The binder covers a surface of its target, a DUF1659 domain-containing protein from Fructilactobacillus, where a helix lies beside a strand and the loop that follows it. Hydrophobic side chains share this patch with charged and polar ones.

The target sequence: MKKNWLKTTATFTMVGEAHLKGRKVNYANLVDNISDEQLAKFGAILSDLSGEAVQKIVVNNSSVIAE

The binder is a 122-residue nanobody, starting as: EVQLVESGGGLVQPGGSLTLSCAASGFTFSLFYMAWYRQAPGKKRELVAGILDDGTIMYMDSVKGRFTISRDNAKNSVYLQMNSLRAEDTAVYYCARGSGPSGSSRSVGPSWGQGTLVTVSS

Both the structures and the effects on binding are computed, not measured, and may be mistaken. Numbering is sequential along each chain and follows no antibody scheme. Each candidate is compared with its parent, the best design so far.

## Y59Q and G100F

Should we expect Y59Q with G100F to leave binding intact, or change it? Predicted binding changes for the better, and this candidate becomes the parent. In CDR2, Q59 keeps the backbone hydrogen bond to target A28 and adds a hydrogen bond to target N29. In CDR3, F100 rests against target A44, where glycine made no steady contact. Binder S102 loses its bond to target K41, but either gain could outweigh that.

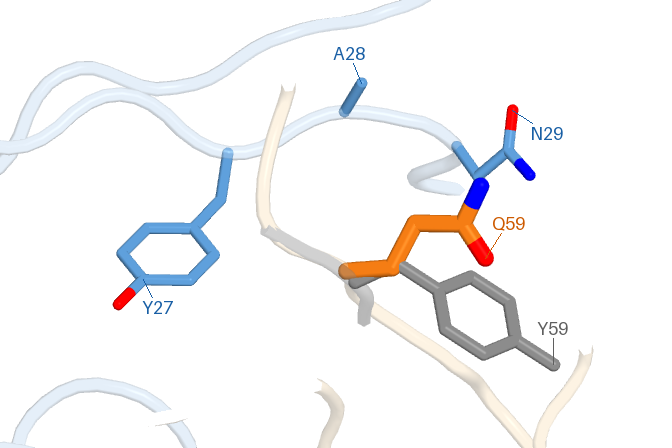
Y59Q beside target Y27, A28 and N29, with the old side chain gray, the new one orange and the target blue. Dashes in these pictures mark polar contacts in a single prediction; the text goes by what most predictions agree on, which may be fewer bonds.

## F100I

Is binding worse or better with F100I? Neither, by prediction, so the parent stays. Isoleucine gives up the contact with target A44, which suggests that this contact counts for little.

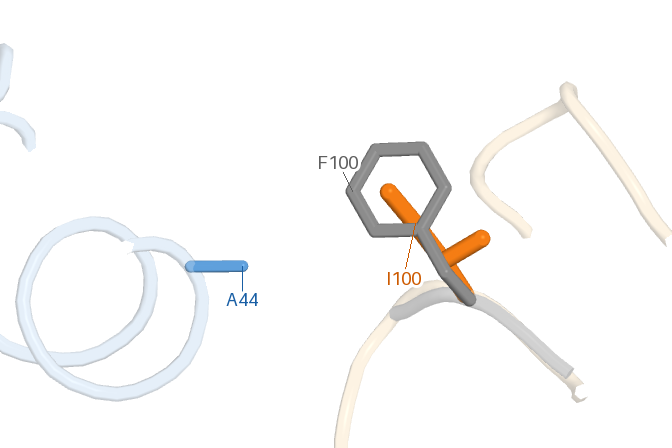
F100I near target A44.

## Y33F and I57L

Would Y33F with I57L compromise the binder's hold? Probably not: the modelled hold is about the same, and neither is kept. Without its hydroxyl, CDR1 residue 33 loses the hydrogen bond to target D48, and its packing moves from target A44 and I45 to K41 and I45. In CDR2, L57 settles against target N29, which isoleucine only brushed.

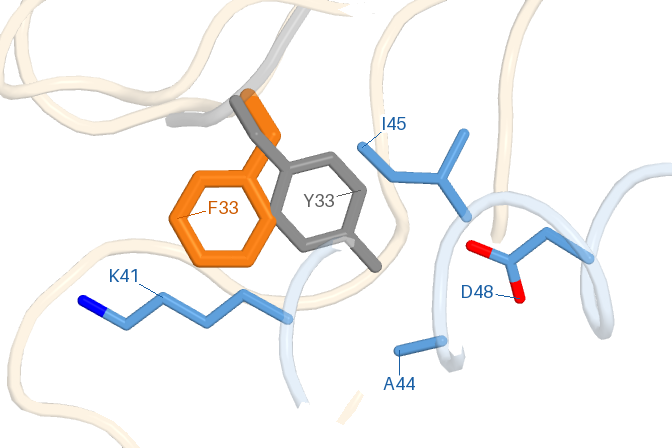
Y33F with target K41, A44, I45 and D48.

## M58L and S99K

After M58L and S99K, does the binder attach better than before? No, it is predicted to attach less well, and both are dropped. In the parent, M58 of CDR2 nestles among target F12, Y27, L30 and F42, while S99 of CDR3 hydrogen-bonds to target D48. The candidate cannot be placed reliably, and either substitution could be responsible.

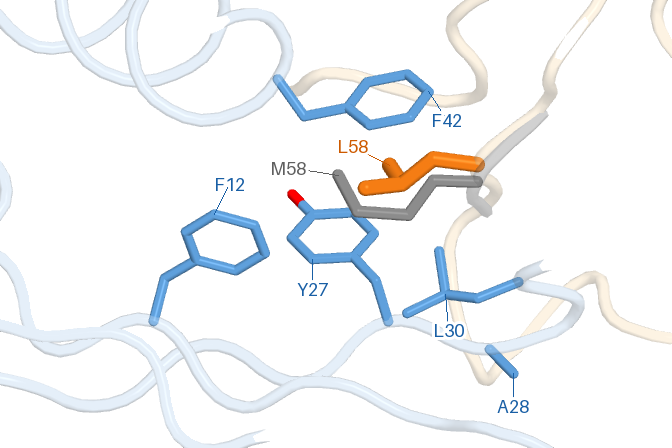
M58L among target F12, Y27, A28, L30 and F42.

## L52R

If the L52R variant were made, would it lose grip? Yes, its predicted grip loosens sharply, so leucine stays. This CDR2 residue lies against Q38, K41 and F42 of the target helix. No dependable arrangement emerges with arginine, but a long, positive side chain plausibly fits poorly beside a lysine and an aromatic ring.

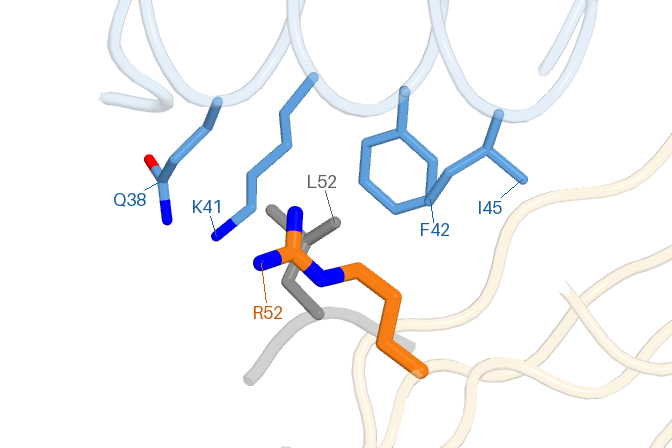
L52R against target Q38, K41, F42 and I45.

## T56M

Does T56M leave binding intact, or change it? Predicted binding stays about intact, and the parent stands. At this CDR2 position, methionine still touches target V31 and F42 but trades the hydrogen bond to target Q38 for packing. Binder L47 and Q59 also lose their backbone bonds to the target strand, perhaps offsetting any gain.

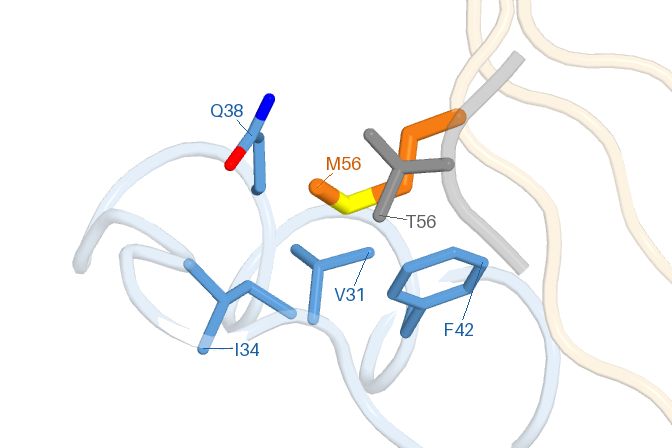
T56M near target V31, I34, Q38 and F42.

## T56I and S102N

Is binding worse or better with T56I and S102N? Better, as computed, and both carry forward. I56 gives up the bond to target Q38 and presents a wholly nonpolar side chain to target V31 and F42. In CDR3, N102 hydrogen-bonds to target K41, which serine only grazed. Either could explain the improvement.

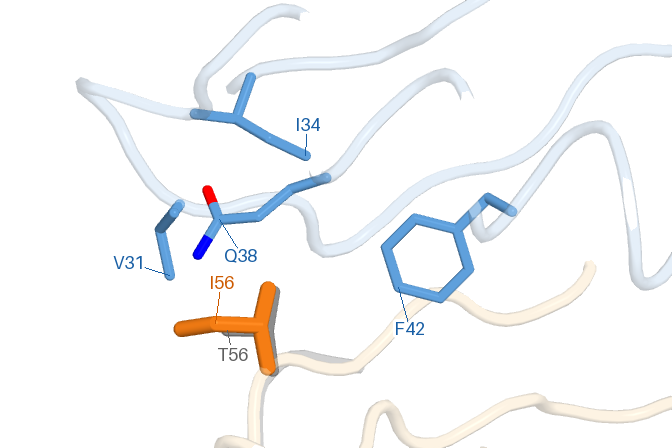
T56I near target V31, I34, Q38 and F42.

## G98E and S99A

Would G98E with S99A compromise the hold? Yes, the modelled hold weakens, and the parent stays. In CDR3, E98 reaches target I45 but brings a negative charge close to target D48, while A99 loses serine's hydrogen bonds to that aspartate. Both look unfavorable, and binder N102 also lets go of target K41.

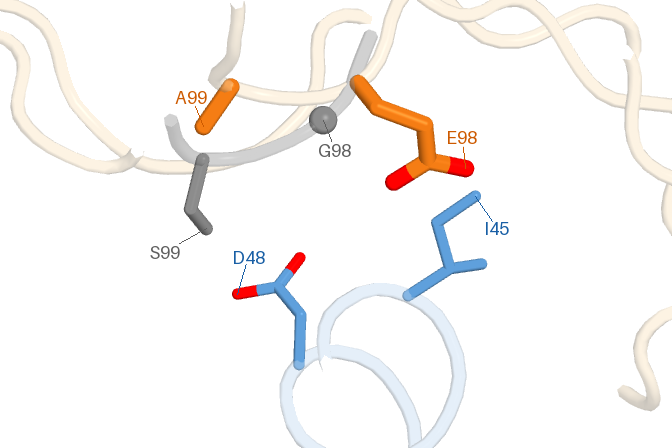
G98E and S99A beside target I45 and D48.

## D53L and S99N

Does the binder attach better after D53L and S99N? No, predicted attachment is far poorer, and neither is kept. Leucine cannot form the salt bridge from CDR2's D53 to target K41, and asparagine may disturb the bonds to target D48. With no trustworthy placement of this candidate, both explanations remain inferences.

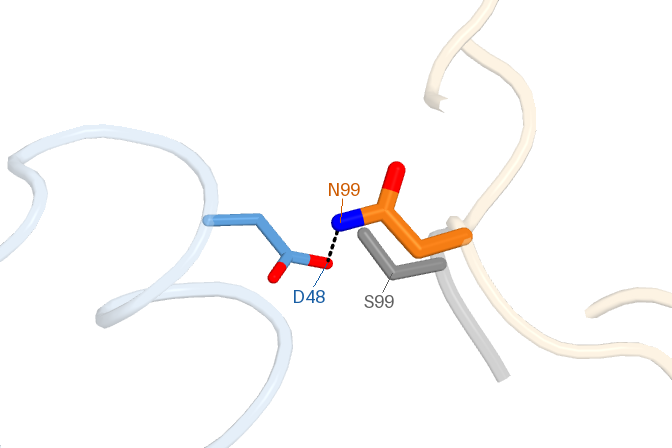
S99N beside target D48.

## I57T

Would an I57T variant lose grip? No, the expected grip is much the same, so the parent remains. Both side chains only skim target N29, L30 and F42, which may be why added polarity matters little.

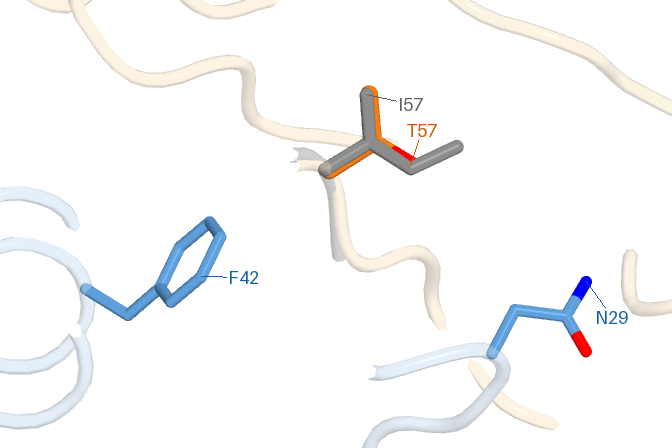
I57T near target N29 and F42.

## S99T and F100W

Should we expect S99T with F100W to preserve binding, or change it? The predicted change is for the worse, and both are discarded. T99 retains the hydrogen bonds to target D48 and adds packing. W100 finds no steady contact, though phenylalanine only brushes target A44 in this parent. Binder N102 loses its bond to target K41, but the contacts offer no clear cause.

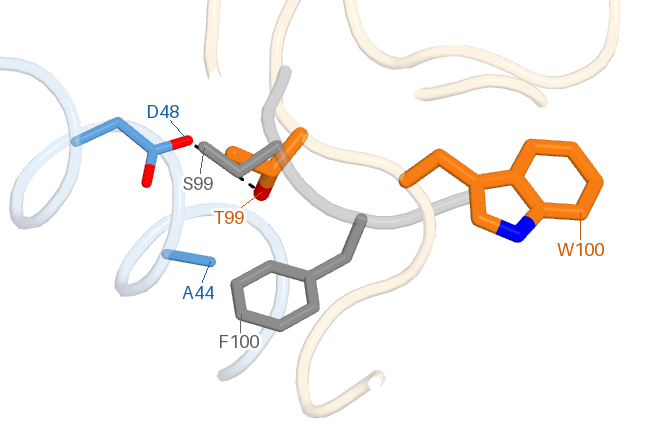
S99T and F100W with target A44 and D48.

## Q59M and S99K

Is binding worse or better with Q59M and S99K? Neither: it is computed to be about equal, and the parent stands. M59 keeps the backbone bond to target A28 but loses the hydrogen bond to target N29. K99 replaces serine's bonds to target D48 with a salt bridge. Lysine's tolerance here casts suspicion on M58L in the earlier pairing, without isolating it.

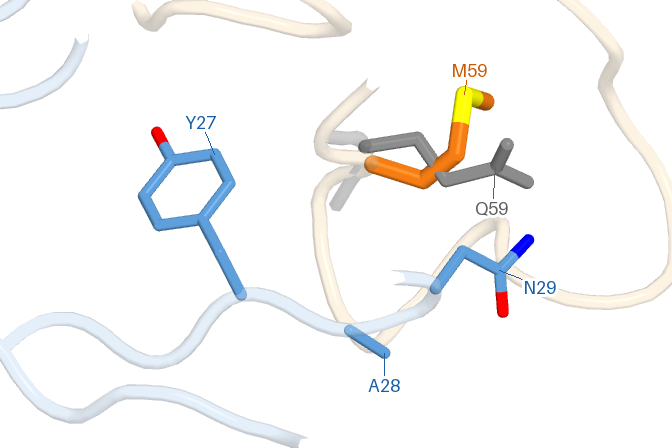
Q59M beside target Y27, A28 and N29.

## I57M and Q59F

Are I57M and Q59F likely to compromise the hold? Yes, the predicted hold is weaker, so neither carries forward. Residue 57 remains peripheral, while F59 keeps the backbone pairing but loses the hydrogen bond to target N29. M59 lacked that bond too, so the ring's bulk or the accompanying substitution may also matter.

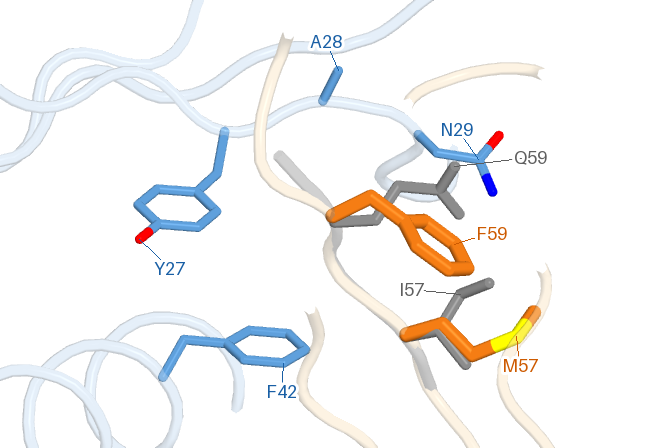
Q59F and I57M with target Y27, A28, N29 and F42.

## D53G and N102F

After D53G and N102F, does the binder attach better? No, it is predicted to attach far less well, and the parent stays. The pair removes both a salt bridge and a hydrogen bond to target K41, and no reliable complex emerges. Both candidates lacking an acid at 53 fare very poorly, which implicates the salt bridge, although each carries a second substitution.

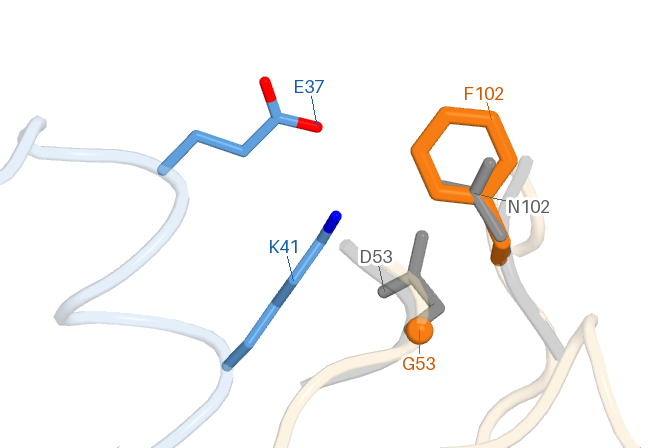
N102F and D53G near target E37 and K41.

## Y33D

If the Y33D variant were made, would it lose grip? No, its modelled grip tightens, making it the new parent. Tyrosine leaned on target A44 and I45, whereas aspartate hardly reaches target K41 and I45, and binder N102 loses its bond to that lysine. The contacts do not explain the gain, though longer-range attraction to target K41 is possible.

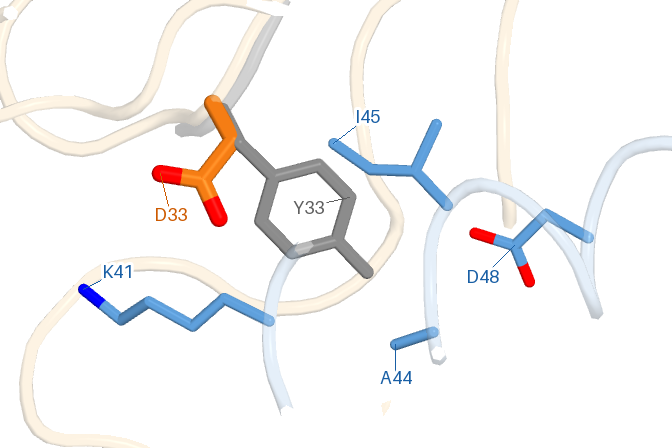
Y33D with target K41, A44, I45 and D48.

## D53E

Should D53E leave binding intact, or change it? Predicted binding is essentially intact, and the parent keeps D53. Glutamate preserves the salt bridge to target K41, suggesting that charge matters more here than length.

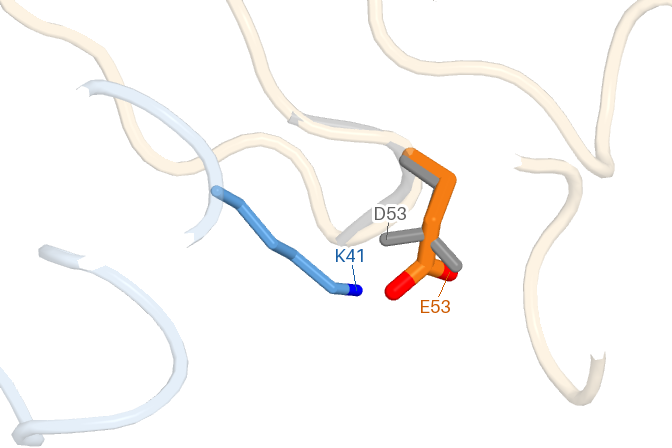
D53E beside target K41.

## I56T and Q59Y

Is binding worse or better with I56T and Q59Y, which restore two starting residues? Worse, by prediction, so I56 and Q59 stay. T56 regains its hydrogen bond to target Q38, while Y59 loses the one to target N29. This fits a preference for isoleucine at 56, glutamine at 59, or both.

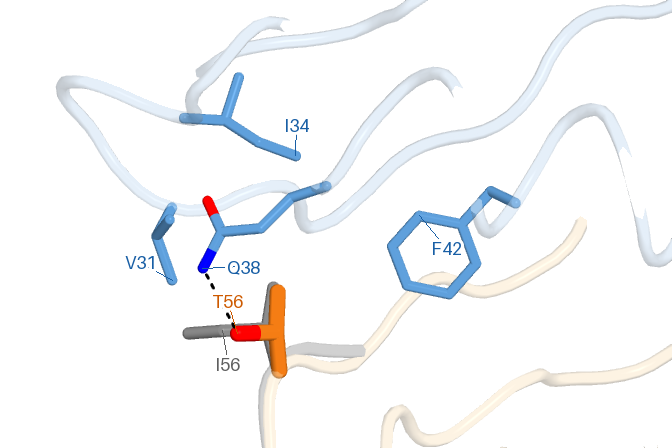
I56T near target V31, I34, Q38 and F42.

## What this target wants

The best design carries Y33D, T56I, Y59Q, G100F and S102N. Its predicted binding is far better than the starting design's, with moderate confidence in the modelled interface.

Its sequence: EVQLVESGGGLVQPGGSLTLSCAASGFTFSLFDMAWYRQAPGKKRELVAGILDDGIIMQMDSVKGRFTISRDNAKNSVYLQMNSLRAEDTAVYYCARGSFPNGSSRSVGPSWGQGTLVTVSS

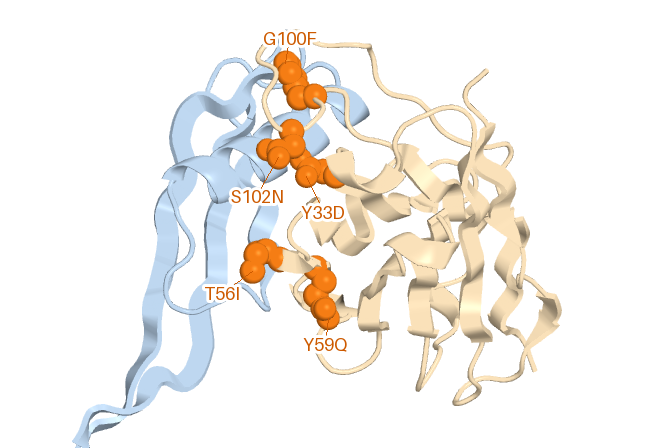
The final complex, with the target pale blue, the binder pale orange and side chains that differ from the start as orange spheres.

The predictions favor a hydrophobic CDR2 core, with binder L52, I56 and M58 gathered around target F42. Framework residues extend it: binder L47 and M60 meet target Y27, and binder Y37 and R45 meet target L49.

Around that core, they favor polar partners: an acid at 53 for target K41, glutamine at 59 for target N29, and serine, or possibly lysine, at 99 for target D48. Aspartate is preferred to tyrosine at 33, the only gain traced to a single substitution. Binder positions 57 and 100 tolerate some variation.

The clearest thing to avoid is arginine at 52. Paired substitutions also argue, less firmly, against removing the charge at 53, replacing M58, putting an aromatic ring at 59, or placing an acid at 98, close to target D48.